Q: The target is Gp46, from Burkholderiaceae: MTNEAMLQKIPVVRDQDGYFIHPDLLHFWMVTMGEAEHCTDEQWAALEAQAGIKTTIYRLENENIDHPAYVSYFDNGNLDITAWDPSPEPGWWLLEISDSEDGPYAVYATHA

The starting minibinder is: NRESSSRLPRLFPAVKEFKKIMKEKGLSADEAIDIILEKYKDSFSPSSLELLEEMMELAAKAMQ

Predicted starting complex, target first:
Amino acid sequence: MTNEAMLQKIPVVRDQDGYFIHPDLLHFWMVTMGEAEHCTDEQWAALEAQAGIKTTIYRLENENIDHPAYVSYFDNGNLDITAWDPSPEPGWWLLEISDSEDGPYAVYATHA
Amino acid sequence: NRESSSRLPRLFPAVKEFKKIMKEKGLSADEAIDIILEKYKDSFSPSSLELLEEMMELAAKAMQ
Repeated sequence: MTNEAMLQKIPVVRDQDGYFIHPDLLHFWMVTMGEAEHCTDEQWAALEAQAGIKTTIYRLENENIDHPAYVSYFDNGNLDITAWDPSPEPGWWLLEISDSEDGPYAVYATHA
Repeated sequence: NRESSSRLPRLFPAVKEFKKIMKEKGLSADEAIDIILEKYKDSFSPSSLELLEEMMELAAKAMQ
């Protein structure tokens, strides 16, 4: 067994506004990317390869427009996203629950 | 391209200020963190301040 692999499943503890970021992903943005606001698809693929995972994203905007979290965020302008429960499918785990210019999103990982 | 969270860019200026005062004033990471958190305590939500502290801890490690 090697030293601890990066971006593996951990218990998800959302903060008081419902946000979550895996510590290894925060390290990626802060340190590896030097506080850049984006990375290339090649840089993301390299991260996935290094961690032995594949990832996917789900966006709150794709929930039903009657969903309480959709209404709270998009209709009422509430930045607190605790009403959103973006639970992963079996075999996947969360890396991030956060916000973007296009609204809240969740990033999931599974073994590659 | 893949973007970081919109939360991170809002906090980057505070992280940059943290790095600057550590270097210029010769402060420990803990001292500089306390100064930055006190300066911005009314500028960001408690959730964002917690993230900011974590970001500064990571930045300090990277500086060593």

A: All structures and outcomes here come from computer prediction, not from experimental measurement.

Q: What happens with histidine in place of the binder's Asn1 and methionine in place of Phe12?

A: Predicted affinity is essentially unchanged, so the starting design remains the template. Asn1, in the opening loop, only grazes the target, whereas histidine rests against target His38 and Thr40 and hydrogen-bonds to Asp41 through its backbone. In the first helix, Met12 keeps the phenylalanine's contact with target Met30 but not with Glu35, and binder Lys19 loses its salt bridge to Glu35. Gains and losses may cancel.

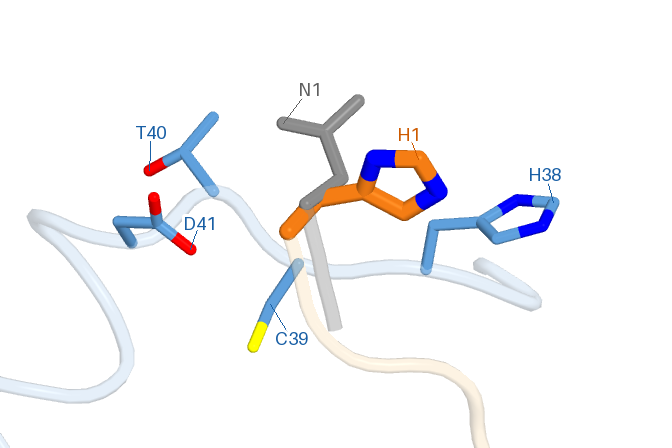
Histidine in place of Asn1 near target His38, Thr40 and Asp41, with the old side chain gray, the new one orange and target residues blue. Here and below, any dashes link polar atoms that lie close in one sampled model; the discussion ignores those that don't recur across predictions.

Q: What about leucine in place of the binder's Phe12, with arginine in place of Leu58?

A: The modelled interface deteriorates sharply, and no reliable bound arrangement emerges. Leu58, in the third helix, lies against target Leu26 and His27, where a long, charged side chain may fit poorly. This candidate alone cannot separate the two mutations.

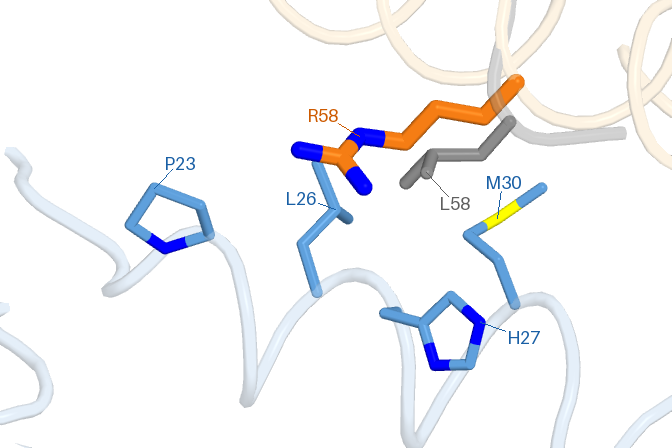
Arginine in place of Leu58, near target Leu26, His27 and Met30.

Q: And lysine in place of the binder's Phe12, asparagine in place of Ser47 and leucine in place of Met55?

A: This is expected to be a much weaker binder, with no dependable placement on the target. In the template, Phe12 and Met55 both cover target Met30, while Ser47 hydrogen-bonds to target Asp15. Disturbing that nonpolar cover could be costly, but any of the three might be responsible.

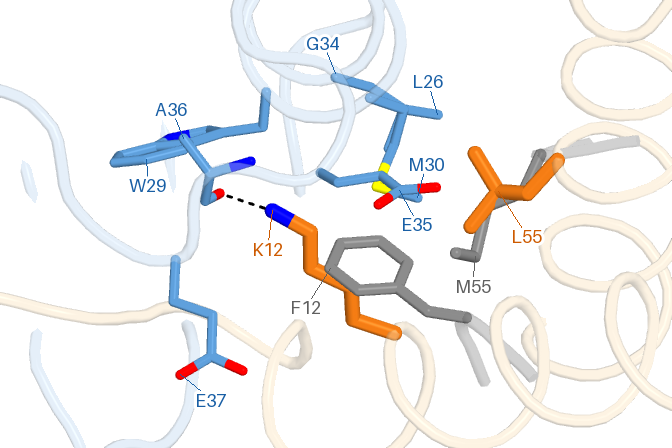
Lysine in place of Phe12 and leucine in place of Met55, around target Trp29, Met30 and Glu35.

Q: How does leucine in place of the binder's Ser5 fare?

A: Predicted affinity decreases. The serine, just before the first helix, hydrogen-bonds to target Ser98. Leucine has no hydroxyl and merely brushes target Asp99 and Ser100. Binder Ser4, Ser6 and Ser47 also lose hydrogen bonds, and a new salt bridge from binder Arg10 to target Asp99 apparently cannot compensate.

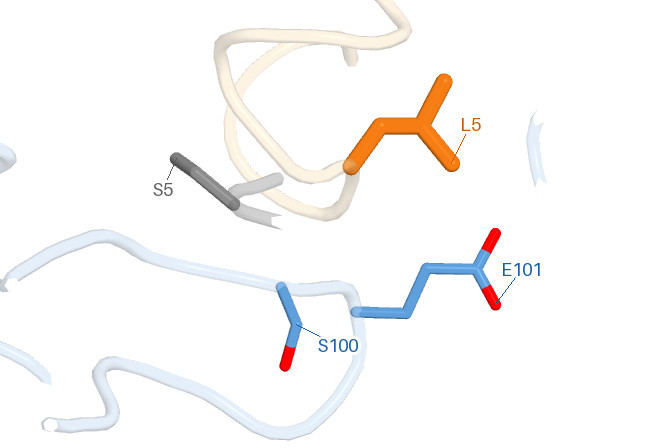
Leucine in place of Ser5 near target Ser100 and Glu101, with the old binder laid onto the new pose.

Q: Suppose the binder has tyrosine in place of Ser5, aspartate in place of Arg7 and tryptophan in place of Met55?

A: The combination is computed to be highly unfavorable, leaving the binder's position uncertain. Arg7 forms a salt bridge with target Asp15, which aspartate would probably repel. The two bulky rings might also crowd the spots beside target Ser98 and Met30.

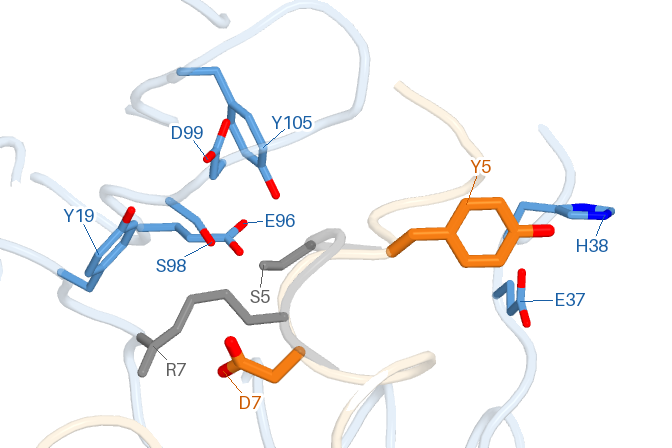
Tyrosine in place of Ser5 and aspartate in place of Arg7, laid onto the template's pose near target Tyr19, Ser98 and Asp99.

Q: What does proline in place of the binder's Leu51 do?

A: Predicted affinity decreases steeply, and no trustworthy complex results. Leu51 makes a hydrophobic contact with target Leu26 from the third helix. Proline is shorter and lacks the backbone hydrogen that a helix relies on, so it may spoil both the contact and the helix.

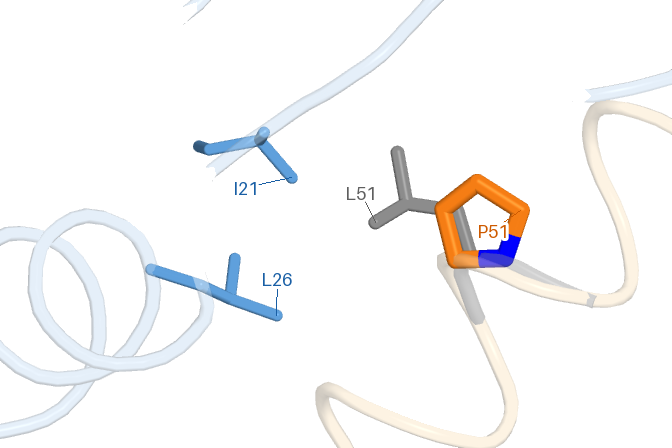
Proline in place of Leu51, laid onto the template's pose beside target Ile21 and Leu26.

Q: And leucine in place of the binder's Phe12, by itself?

A: The modelled interface improves, and this candidate becomes the template. Leucine meets the same target residues, Met30 and Glu35, so the contacts do not explain the gain; a smaller nonpolar group may simply sit more comfortably. The result also suggests that Arg58 caused the trouble in their earlier pairing.

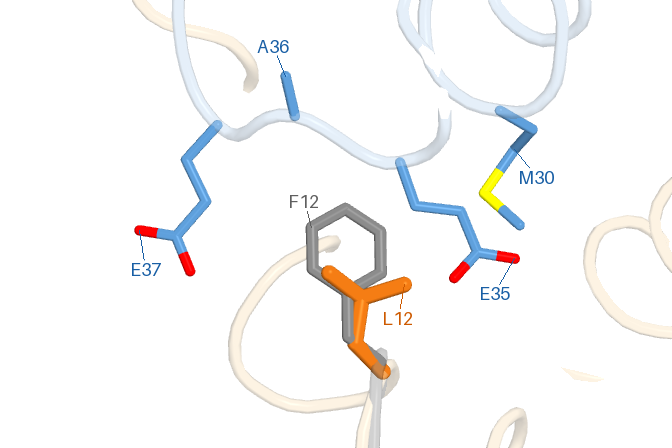
Leucine in place of Phe12, beside target Met30 and Glu35.

Q: What comes of valine in place of the binder's Pro9 and tyrosine in place of Lys19?

A: Predicted affinity increases greatly, and both mutations enter the template. Valine keeps the contact with target Glu37 and may steady the first helix by restoring a backbone hydrogen. Tyrosine trades the salt bridge to target Glu35 for a hydrogen bond and close packing. Around target Asp99, binder Arg10 gains a salt bridge and Arg7 a backbone hydrogen bond, while Ser5 and Ser6 give up some bonds. Neither mutation can be credited alone.

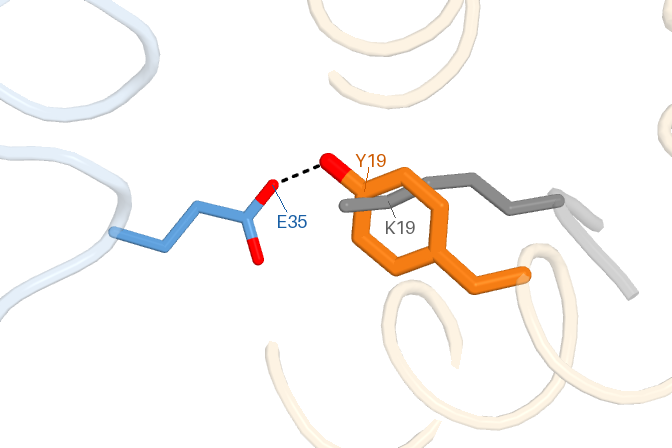
Tyrosine in place of Lys19, next to target Glu35.

Q: How about phenylalanine in place of the binder's Leu58?

A: The modelled interface deteriorates markedly. Leucine nestles against target Leu26, His27 and Met30, while the ring touches Pro23 and Leu26 instead. Binder Tyr19 also loses its hold on target Glu35. Shape seems to matter here as well as hydrophobicity, and the larger group may shift the binder.

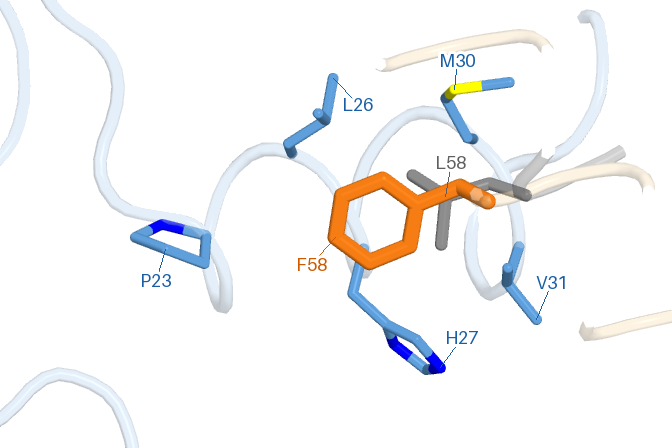
Phenylalanine in place of Leu58, among target Pro23, Leu26, His27 and Met30.

Q: What about tyrosine in place of the binder's Arg2, with proline in place of Leu58?

A: A much weaker binder is expected, and it has no well-defined position. Arg2 pairs its backbone with that of target Cys39 and leans on Trp44. Tyrosine could in principle keep the backbone bond, whereas proline probably distorts the third helix, but their effects are not separated.

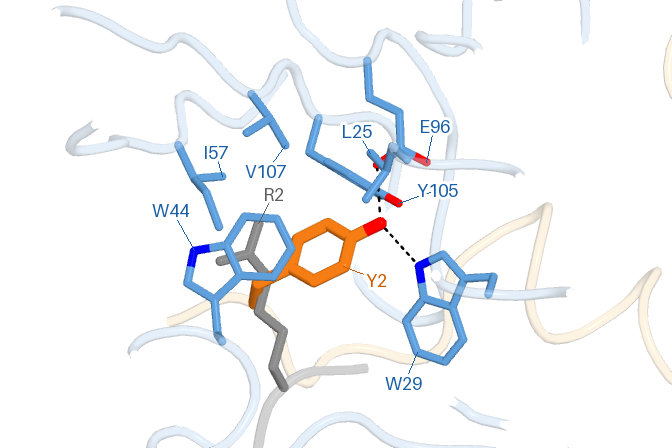
Tyrosine in place of Arg2, near target Trp29, Trp44 and Tyr105.

Q: And glutamine in place of the binder's Ser5, methionine in place of Leu12 and glycine in place of Ser45?

A: Predicted affinity decreases drastically, with no credible complex to inspect. In the template, Ser5 hydrogen-bonds to target Ser98 and touches Tyr105, Leu12 meets target Glu35 and Glu37, and loop residue Ser45 hydrogen-bonds to target Asp17. Methionine appeared at position 12 earlier without a net loss, so the serine replacements are likelier causes.

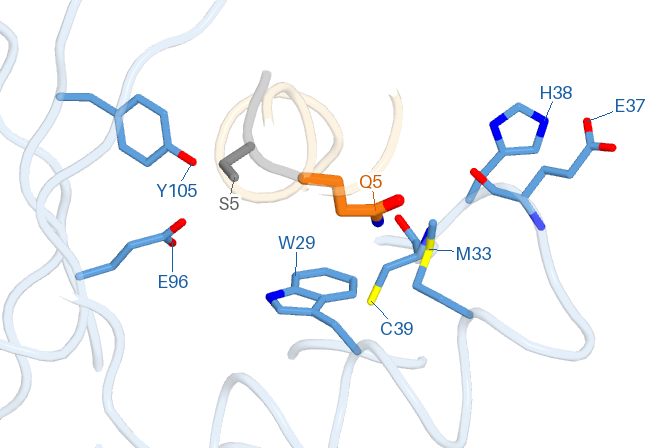
Glutamine in place of Ser5, near target Trp29, Glu96 and Tyr105.

Q: What is the effect of arginine in place of the binder's Ser47?

A: It is computed to be strongly unfavorable, and the binder cannot be placed with confidence. Ser47, early in the third helix, sits against target Asp15 and hydrogen-bonds to Asp17. A positive charge might seem suited to these acids, but arginine may be too large for the space.

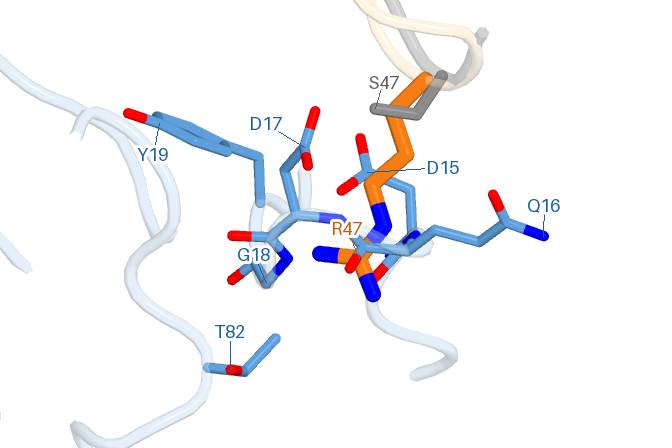
Arginine in place of Ser47, laid onto the template's pose near target Asp15, Gln16 and Asp17.

Q: How do histidine in place of the binder's Lys16 and asparagine in place of Ser47 fare?

A: The modelled interface deteriorates substantially. The salt bridge from Lys16 to target Glu35 becomes a hydrogen bond from histidine, which is usually uncharged. Asparagine keeps the serine's contacts with target Asp15 and Asp17, but binder Ser45 loses its bond to Asp17. Either change could contribute.

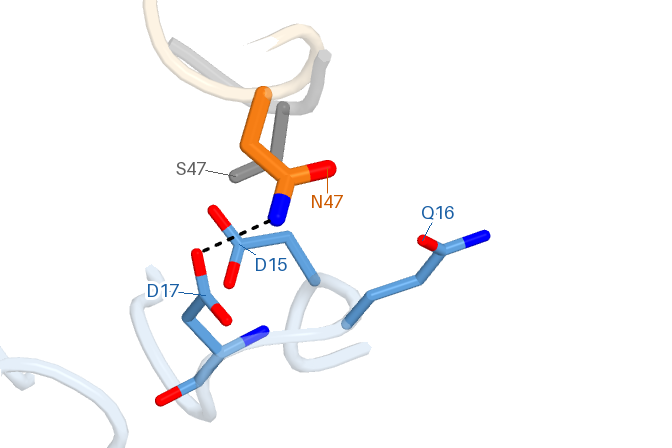
Asparagine in place of Ser47, beside target Asp15 and Asp17.

Q: What happens with leucine in place of the binder's Glu3?

A: Predicted affinity decreases by a wide margin. The glutamate only skims target Trp29, Glu37 and His38, and leucine actually settles against His38. Elsewhere, binder Ser47 gains contacts, but Ser6 and Arg7 lose some with target Asp99, and Ser45 loses its bond to Asp17. The opening loop may have shifted, though the contacts hardly explain so large a drop.

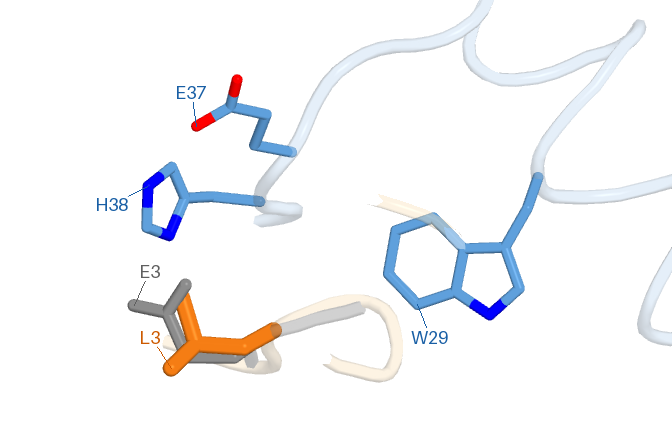
Leucine in place of Glu3, near target Trp29, Glu37 and His38.

Q: And alanine in place of both Arg2 and Leu58 on the binder?

A: This candidate is expected to be a far weaker binder, and no convincing bound structure appears. A methyl group probably cannot replace Arg2 against target Trp44, or Leu58 against target Leu26, His27 and Met30. Which loss matters more is unresolved.

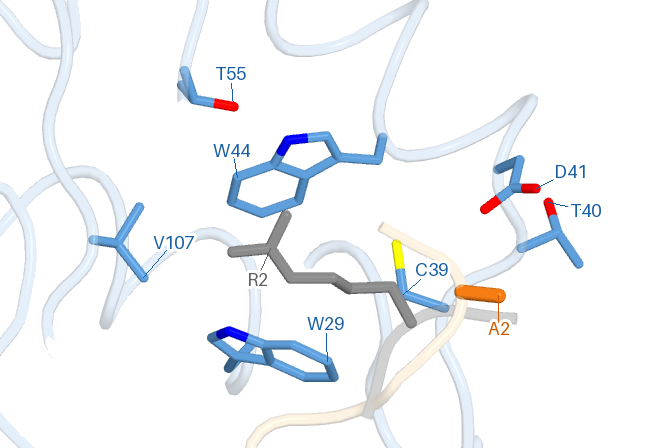
Alanine in place of Arg2, near target Cys39 and Trp44.

Q: What about tyrosine in place of the binder's Ser6, arginine in place of Lys16 and methionine in place of Ser47?

A: The set is computed to be very unfavorable, giving no reliable arrangement. Ser6 fits closely against target Asp99 and Ser100 and hydrogen-bonds to the backbone of Glu101. Arginine preserves the charge facing target Glu35, so bulk at the two serine positions is the more plausible problem.

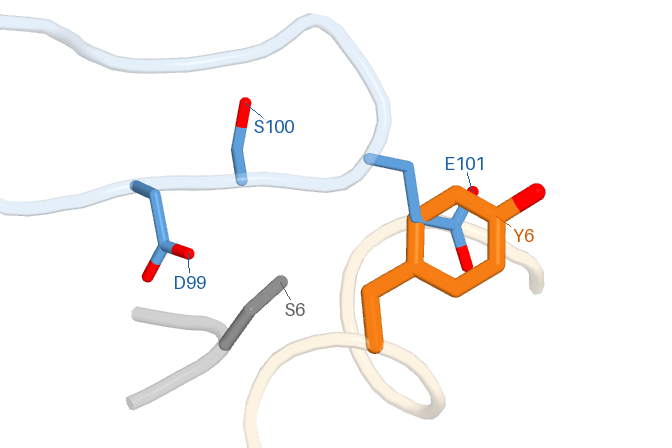
Tyrosine in place of Ser6, laid onto the template's pose near target Asp99, Ser100 and Glu101.

Q: What comes of tyrosine in place of the binder's Leu8, lysine in place of Val9 and methionine in place of Leu12?

A: Predicted affinity increases, and all three mutations join the template. Leu8 touches target Leu26 and Trp29. Tyrosine gives up Leu26 but lies against Trp29, Met30, Glu35 and Glu37, and hydrogen-bonds to the backbone of Trp29, Glu35 and Ala36. Lys9 stays against target Glu37, where its charge may help; Met12 keeps Glu35 but not Glu37; and binder Arg10 reaches target Leu79. A ring with a hydroxyl seems well suited to this mixed surface, though its contribution is not isolated.

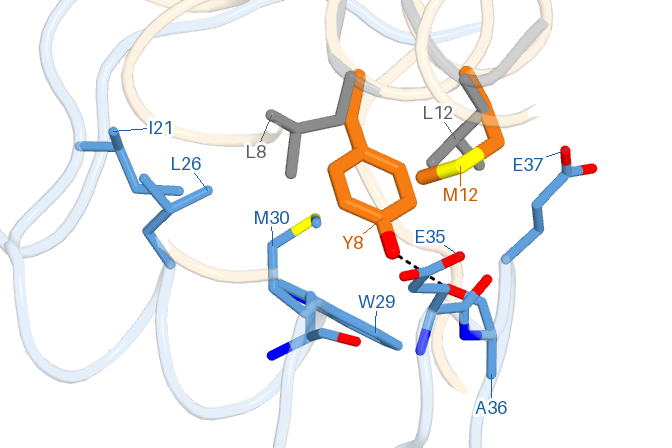
Tyrosine in place of Leu8 and methionine in place of Leu12, near target Trp29, Met30, Glu35 and Glu37.

Q: Which design is best overall?

A: That last candidate, whose sequence is: NRESSSRYKRLMPAVKEFYKIMKEKGLSADEAIDIILEKYKDSFSPSSLELLEEMMELAAKAMQ

It differs from the start at Tyr8, Lys9, Met12 and Tyr19. Its interface is confidently modelled, and it is expected to be a much stronger binder.

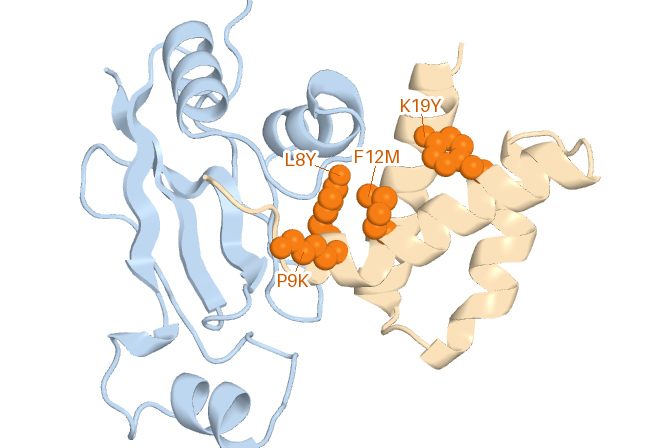
The final complex, with the target pale blue, the binder pale orange and side chains that differ from the start as orange spheres.

Q: What does this target want from a binder?

A: The predictions favor nonpolar side chains over target Leu26 and Met30, supplied by binder Leu51, Met55 and Leu58. Around target Trp29 and the Glu35 to Glu37 loop, they favor binder Tyr8, Lys9, Lys16 and Tyr19, with leucine or methionine at position 12, although support for several of these comes only from combined mutations.

The target's acidic Asp15, Asp17 and Asp99 are met by positively charged binder Arg7 and Arg10. Small hydrogen-bonding serines are favored at binder positions 5, 6, 45 and 47, along with an opening loop that retains Arg2 against target Cys39 and Trp44, and Glu3 beside it.

The predictions argue against proline in the third helix, an aromatic ring at position 58, leucine at position 3 and bulk at positions 5 or 47, even where the charge looks complementary.